# Exploring a minibinder against a Romboutsia fascin-like protein

The target is a fascin-like domain-containing protein from Romboutsia, possibly a single domain of it.

Target sequence: MFIECDNKGAYMNRNRKMMMDETLPKTPVFPDTTQIMDEKIDSLVVQIKSLYNNKYVEIGLDEFFYAITENPMTAKIFSLIILEDNNVMIRLHGARFLRVDQNGNLTVDLFNQGAAIFKLQEVDESSYAILAPNGSFIGVRDSDSRLVANQSNPNSSTVFKFRKVYHY

Starting minibinder: MKISKKEFKKIEKKLIDLAKAYYIEGKTLSEEEKKEFKELLKIYSDNYDYYYMGKGGKGYNPEADKRMNLFAIVAILLAQ

The two are predicted to dock like this:
Amino acid sequence: MFIECDNKGAYMNRNRKMMMDETLPKTPVFPDTTQIMDEKIDSLVVQIKSLYNNKYVEIGLDEFFYAITENPMTAKIFSLIILEDNNVMIRLHGARFLRVDQNGNLTVDLFNQGAAIFKLQEVDESSYAILAPNGSFIGVRDSDSRLVANQSNPNSSTVFKFRKVYHY
Amino acid sequence: MKISKKEFKKIEKKLIDLAKAYYIEGKTLSEEEKKEFKELLKIYSDNYDYYYMGKGGKGYNPEADKRMNLFAIVAILLAQ
């Protein structure tokens, strides 16, 4: 069974605004919050691929993150919230944001403004190293492919690419 | 998760009002308003998943999602 999607909302009236002003509300109507936020919030919905092992990032059962899937249909989806100077916050779902624990592991926890900022450092035209809030770059650990923020400098294990998700 | 839905929605509205005033309208928040925003956002974040992800976690709620992003952005900017 195919899932029908992409019905564009039928807008009943067309350009009445220039001809008549009959759409004035009797009570104040707040603007659509979604539209305002779209215009003012710079964010991308992405999946993260390690170029070290050419695999997408998933969350493990232990709630750590691993570069282990070749299938983008199973890869974890992240929201990159774009700030100035290539700083980002990385949101997963709900009020949960990517953070780094004291051992450098990537974890998911409630928003914490003091520990939420990662910095993207361009490696080449379309790939990035990711500087974590603990001051280390995220690398892929050879033993199990876990993402760990423990690299002092960019290297082959620290190179990532973001795949945009348009229909999430 | 100790607050009612009515209290959660009241907090959400206050966060929206403060965030719109600061980020959309470019107004300066007082020190009391900045403190209130930070305190309310902590409570909001503690309760967000319960009210928007729910038991059985249904789907993506794009309006709530964008509100959470906006609040996070404002919190970062206010802390600078």
């Amino acid at each position: 069974m195919f899932i029908e999607c992409d019905n564009k909302g039928a807008y009943m009236n067309r350009n009445r605004k220039m001809m008549m002003d009959e759409t004035l509300p009797k009570t104040p109507v707040f603007p659509d919050t979604t539209q305002i936020m779209d215009e003012k919030i710079d964010s991308l919905v992405v999946q993260i691929k390690s170029l070290y092992n050419n695999k997408y990032v998933e969350i493990g059962l232990d709630e750590f993150f691993y570069a282990i899937t070749e299938n983008p249909m199973t890869a974890k989806i992240f929201s990159l919230i774009i700030l100035e100077d290539n700083n980002v916050m990385i949101r997963l779902h709900g009020a949960r944001f990517l953070r780094v624990d004291q051992n450098g592991n990537l974890t998911v926890d409630l928003f914490n403004q003091g520990a939420a900022i990662f910095k993207l450092q361009e490696v080449d035209e379309s790939s990035y190293a990711i500087l974590a809030p603990n001051g280390s770059f995220i690398g892929v650990r050879d033993s199990d492919s876990r993402l760990v923020a423990n690299q002092s400098n960019p290297n082959s294990s620290t190179v990532f690419k973001f795949r945009k998700v348009y229909h999430y | 998760m100790k607050i009612s839905k009515k209290e959660f929605k009241k907090i959400e509205k206050k966060l929206i009002d403060l965030a719109k005033a600061y980020y959309i309208e470019g107004k300066t928040l007082s020190e009391e308003e900045k403190k209130e925003f930070k305190e309310l956002l902590k409570i909001y974040s503690d309760n967000y998943d319960y009210y928007y992800m729910g038991k059985g976690g249904k789907g993506y709620n794009p309006e709530a999602d964008k509100r959470m992003n906006l609040f996070a952005i404002v919190a970062i900017l206010l802390a600078q």

All structures and binding effects here are computed predictions, not experimental findings.

## Round 1: Ile24Asp

With Ile24Asp in the binder's first helix, predicted binding weakens. Ile24 rests against target Lys40, whereas aspartate meets target Ile36 in a shifted pose, and binder Tyr48 loses its hydrogen bond to target Arg91. An acid near a lysine looks attractive, but much of lysine is hydrocarbon, which probably suits isoleucine better. The starting design remains the incumbent, the best design so far.

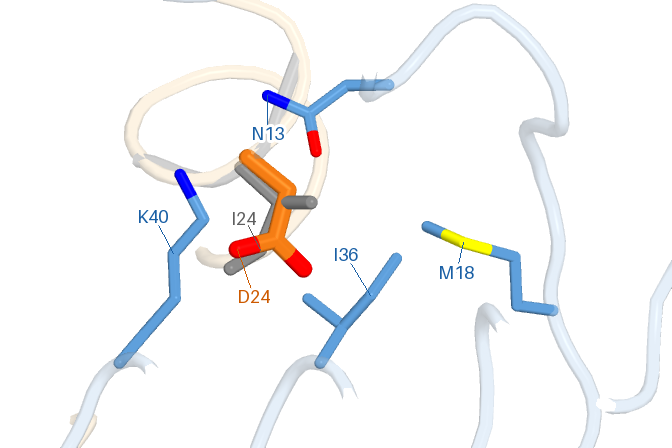
Ile24Asp near target Ile36 and Lys40, with the old side chain gray, the new one orange and target residues blue. Throughout, dashed lines are the polar contacts of just the one model drawn; the discussion ignores those that don't recur across predictions.

## Round 2: Ala72Asp

If Ala72Asp is applied to the third helix, binding is expected to fall sharply. Ala72 nestles against target Met89, Phe97 and Phe111, while the variant cannot be placed reliably. A likely cause is the cost of stripping water from a charge among nonpolar side chains. Alanine stays.

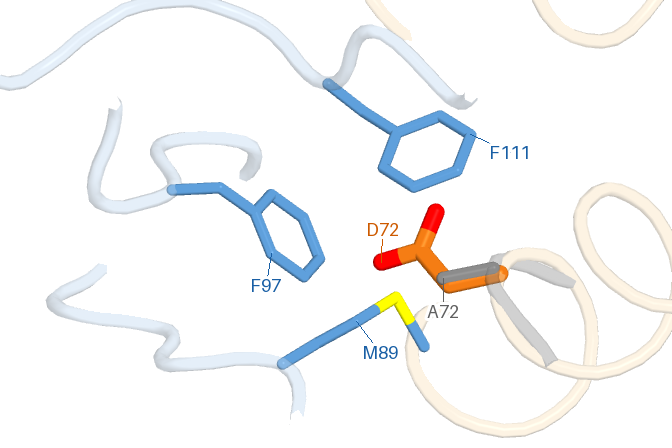
Ala72Asp beside target Met89, Phe97 and Phe111.

## Round 3: Leu41Gln

The Leu41Gln variant's predicted affinity decreases. Leu41, in the second helix, leans on target Phe111, and with glutamine the binding arrangement becomes uncertain. A polar amide is presumably a poorer cover for an aromatic ring, so leucine is retained.

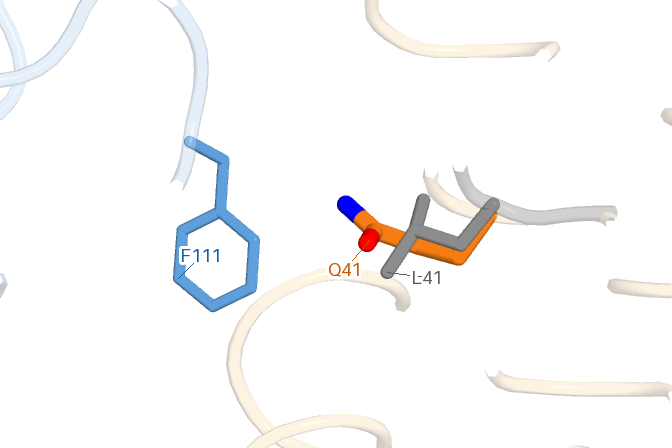
Leu41Gln beside target Phe111.

## Round 4: Lys38Gln

The model suggests that Lys38Gln leaves affinity higher than before. At this second-helix position, both side chains only graze target Gln113, so the contacts do not explain the gain. The variant becomes the incumbent.

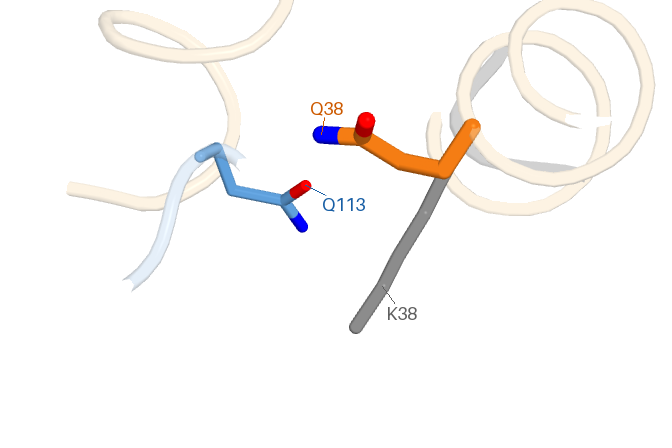
Lys38Gln beside target Gln113.

## Round 5: Lys20Tyr and Lys66Gly

With Lys20Tyr and Lys66Gly together, modelled binding weakens. In the first helix, Tyr20 reaches target Ile36, where lysine had no lasting partner. In the third, Lys66 lies against target Thr34 and forms a salt bridge with target Asp38, while glycine merely brushes target Met37 and Ile41. Glycine can destabilize a helix, but the two effects cannot be separated. Neither substitution is kept.

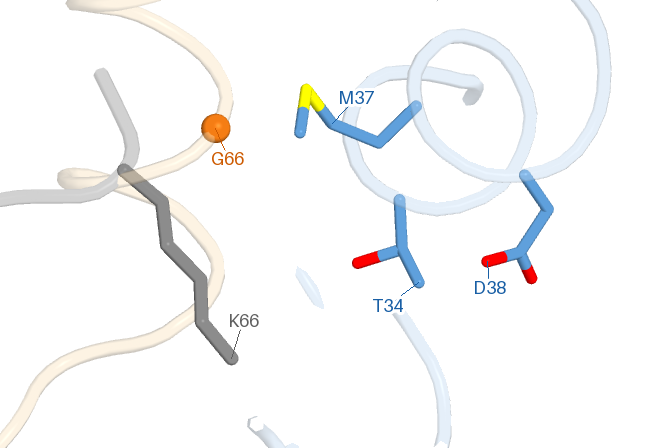
Lys66Gly near target Thr34, Met37 and Asp38.

## Round 6: Ile76Val

If Ile76Val is applied, binding is predicted to go up. Valine keeps this third-helix position against target Met89, Gln113 and Ile117, but no longer reaches target Phe111. Being one carbon smaller, it may sit more comfortably while staying nonpolar. Val76 joins the incumbent.

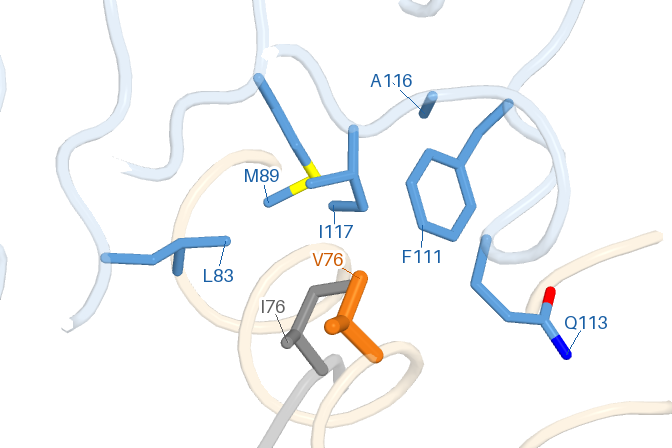
Ile76Val among target Met89, Phe111, Gln113 and Ile117.

## Round 7: Gly59Glu and Met68Phe

The variant carrying Gly59Glu and Met68Phe shows increased computed affinity. Binder position 59, in a loop, has no persistent target contact either way, though neighboring Tyr60 now meets target Tyr168. In the third helix, Phe68 preserves methionine's contacts with target Arg91, Ala95 and Phe97 and adds target Phe111. Clustering aromatic rings is a plausible benefit, although the loop change may also contribute. Both carry forward.

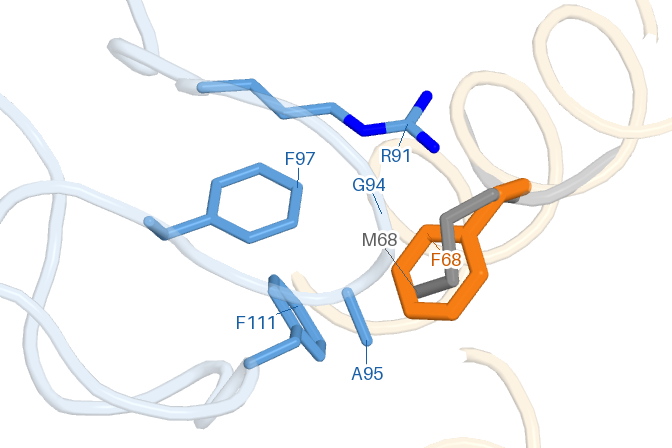
Met68Phe among target Arg91, Ala95, Phe97 and Phe111.

## Round 8: Phe68Tyr

The model suggests that Phe68Tyr lowers affinity. Tyrosine still touches target Arg91, Ala95 and Phe97 but gives up Phe111. Its hydroxyl may be awkward to accommodate in this largely nonpolar spot. The incumbent keeps Phe68.

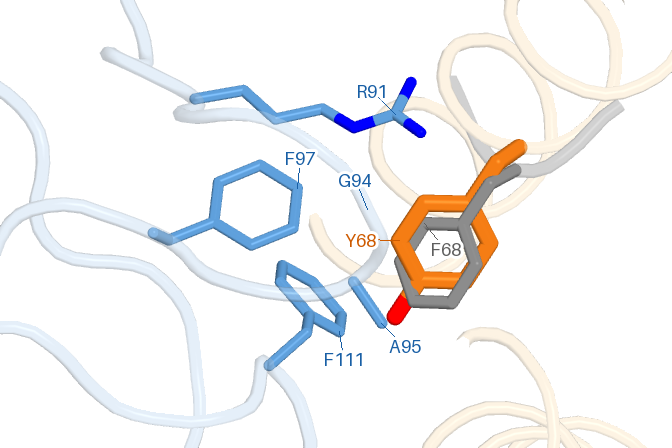
Phe68Tyr among target Arg91, Ala95, Phe97 and Phe111.

## Round 9: Lys66Tyr

With Lys66Tyr, predicted binding holds about steady. The salt bridge to target Asp38 gives way to contact with target Ile41. As the pose shifts, binder Tyr23 loses a backbone hydrogen bond with target Lys40, and binder Tyr60 leaves target Tyr168. The salt bridge thus seems replaceable, perhaps because the new nonpolar contact compensates. Without a gain, Lys66 stays.

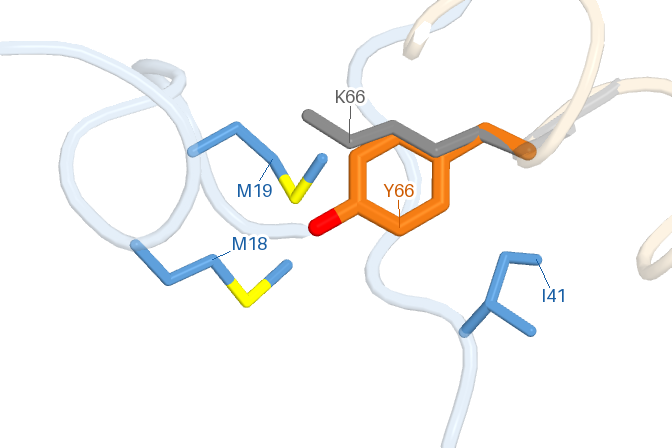
Lys66Tyr near target Met18, Met19 and Ile41.

## Round 10: Leu41Pro and Tyr48Phe

If Leu41Pro and Tyr48Phe are both applied, binding is expected to drop steeply. In the incumbent's second helix, Leu41 covers target Phe111 and Tyr48 lies along target Gly94 and Ala95. The variant has no dependable placement. Helix-breaking proline is the natural suspect, but the missing tyrosine hydroxyl is not tested alone. Both are discarded.

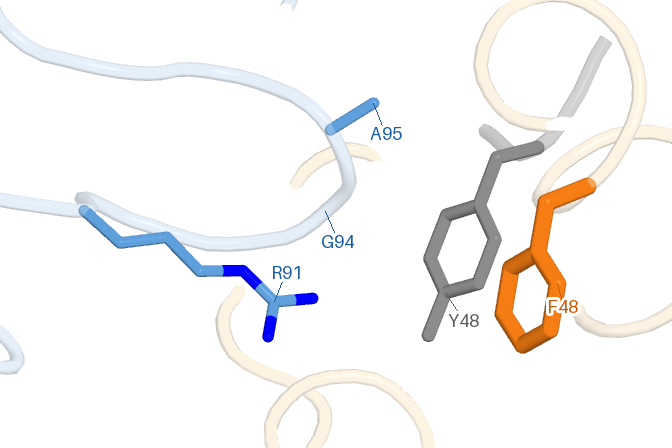
Tyr48Phe near target Arg91, Gly94 and Ala95.

## Round 11: Ala72Leu

The Ala72Leu variant's predicted affinity decreases greatly. Leucine retains target Met89, Phe97 and Phe111 and adds target Ile81, yet the pose moves, and binder Phe68 and Ala75 both lose target Phe111. Extra bulk apparently pries its neighbors away. Alongside the aspartate result, this suggests that size matters here as well as polarity. Ala72 remains.

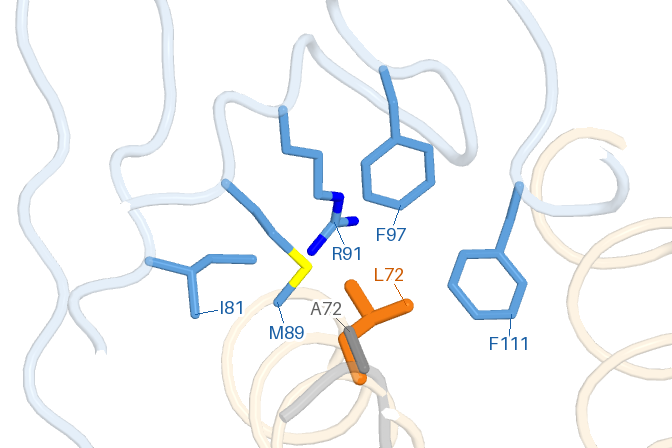
Ala72Leu among target Ile81, Met89, Phe97 and Phe111.

## Round 12: Lys66His and Ala72Trp

The model suggests that Lys66His with Ala72Trp leaves affinity far lower than before. No trustworthy pose emerges to replace the one in which Lys66 pairs with target Asp38 and Ala72 fits against target Met89, Phe97 and Phe111. Since position 66 tolerates tyrosine and position 72 fares badly with leucine, crowding by tryptophan is the likelier cause. The incumbent stands.

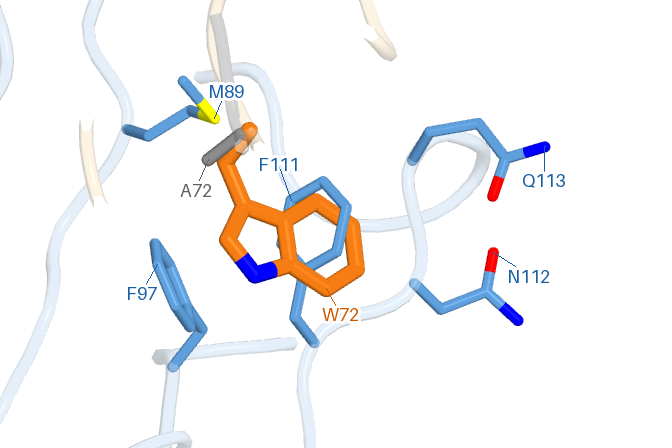
Ala72Trp near target Met89, Phe97 and Phe111.

## Round 13: Gln38Tyr and Phe68Ser

With Gln38Tyr and Phe68Ser, modelled binding weakens greatly, and the binder adopts a different pose. Binder position 38 trades target Gln113 for Asn112. Ser68 touches target Arg91 and Gly94, abandoning Ala95, Phe97 and Phe111. Small, polar serine probably cannot fill the ring's place, though Tyr38 may share responsibility. Neither is adopted.

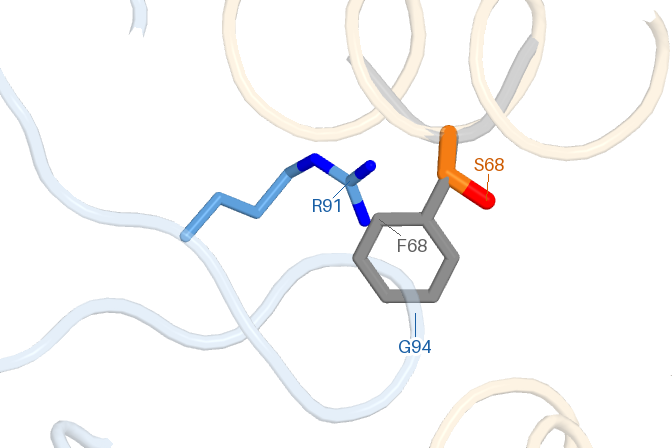
Phe68Ser near target Arg91 and Gly94.

## Round 14: Asp46Glu and Asn69Phe

If Asp46Glu and Asn69Phe are applied together, binding is predicted to rise. Either acid at second-helix position 46 only skims target Leu110. In the third helix, Asn69 touches target Ile81 and hydrogen-bonds to target Arg91, whereas phenylalanine spreads across target Ile41, Ser43, Ser79, Ile81 and Arg91.

The pose shifts, costing backbone hydrogen bonds between binder Tyr23 and target Lys40 and between binder Asp65 and target Arg91. Binder Tyr60 also leaves target Tyr168. The ring's broader coverage plausibly outweighs these losses, though its effect is not isolated. Both substitutions enter the incumbent.

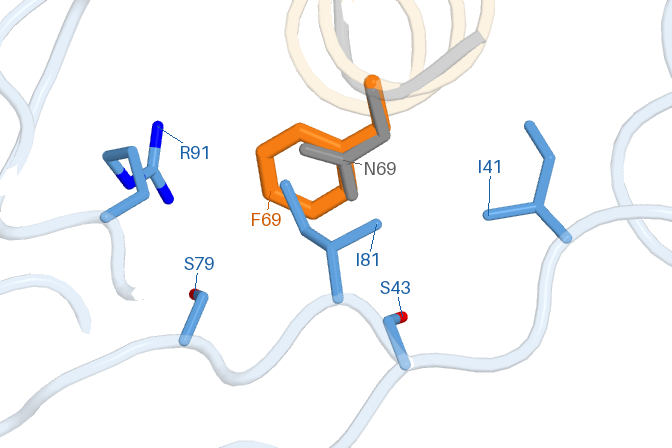
Asn69Phe among target Ile41, Ser43, Ser79, Ile81 and Arg91.

## Round 15: Lys5Tyr and Asp65His

The variant combining Lys5Tyr and Asp65His has sharply decreased computed affinity. First-helix position 5 makes no sustained target contact with either residue. In the third helix, Asp65's salt bridge to target Arg91 gives way to a backbone hydrogen bond. In the shifted pose, binder Ala75 gains target Gln113, but binder Phe69 leaves target Ser79 and binder Tyr23 loses its hydrogen bond to the backbone of target Lys40. The lost charge pairing is a reasonable, unproven explanation. The incumbent is unchanged.

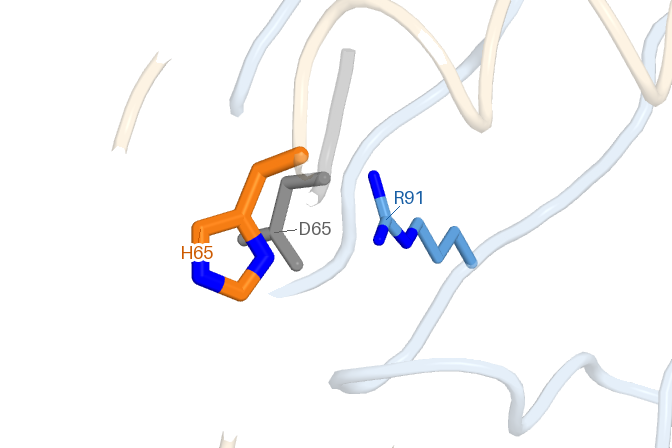
Asp65His beside target Arg91.

## Round 16: Ile16Leu and Asp65His

The model suggests that Ile16Leu with Asp65His reduces affinity. First-helix position 16 has no consistent target partner before or after. His65 touches and hydrogen-bonds to target Arg91, but the salt bridge disappears and the pose moves. Both histidine variants decline, pointing to the value of the negative charge, although neither changes position 65 alone. These substitutions are dropped.

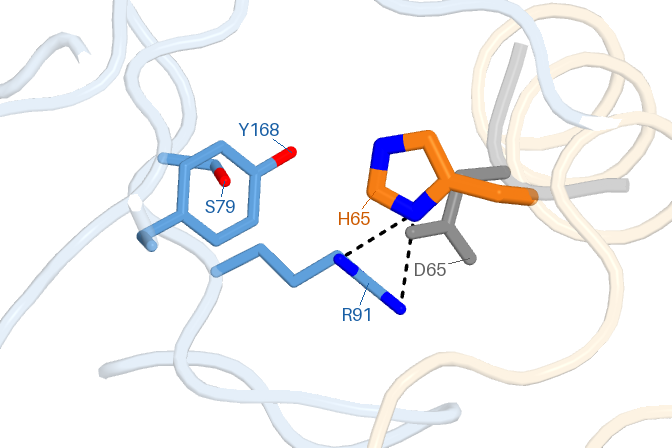
Asp65His near target Ser79, Arg91 and Tyr168.

## The resulting design

The overall best comes from round 14 and carries Lys38Gln, Asp46Glu, Gly59Glu, Met68Phe, Asn69Phe and Ile76Val. It is predicted to bind far better than the starting design, with a confidently modelled interface.

Final sequence: MKISKKEFKKIEKKLIDLAKAYYIEGKTLSEEEKKEFQELLKIYSENYDYYYMGKGGKEYNPEADKRFFLFAIVAVLLAQ

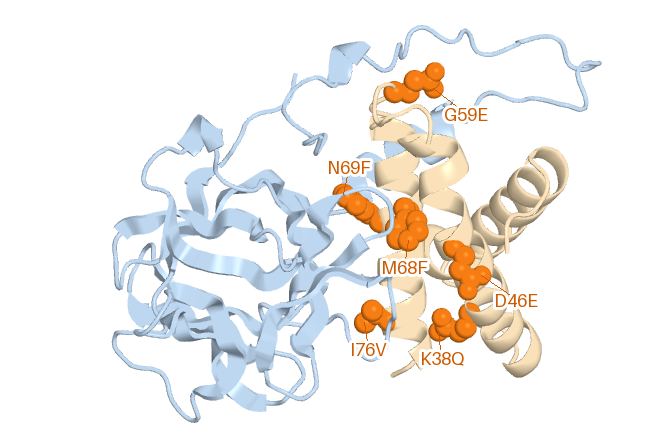
The final complex, with the target pale blue, the binder pale orange and side chains that differ from the start as orange spheres.

## What this target wants

The predictions favor a closely fitted nonpolar face on the binder's third helix, laid over target Ile81, Met89, Phe97 and Phe111. That means phenylalanine at binder positions 68 and 69, tiny alanine at 72 and compact valine at 76. Binder Leu41 and Ala75 help cover target Phe111, while binder Leu70 meets target Met37 and binder Ile73 meets target Ile41, Ile81 and Leu83.

Around this core, the models favor an acid at binder position 65 for target Arg91, nonpolar Ile24 against target Ile36 and Lys40, and Gln38, which in the final design hydrogen-bonds to target Gln113. Binder Asp49 pairs with target Arg96 and binder Tyr23 hydrogen-bonds to the backbone of target Lys40, though neither is varied. Binder position 66 accepts lysine or tyrosine.

The predictions argue against bulk or charge at binder position 72, an acid at 24, glutamine at 41 and tyrosine at 68. From paired substitutions, they also caution against proline at 41, histidine at 65, glycine at 66 and serine at 68.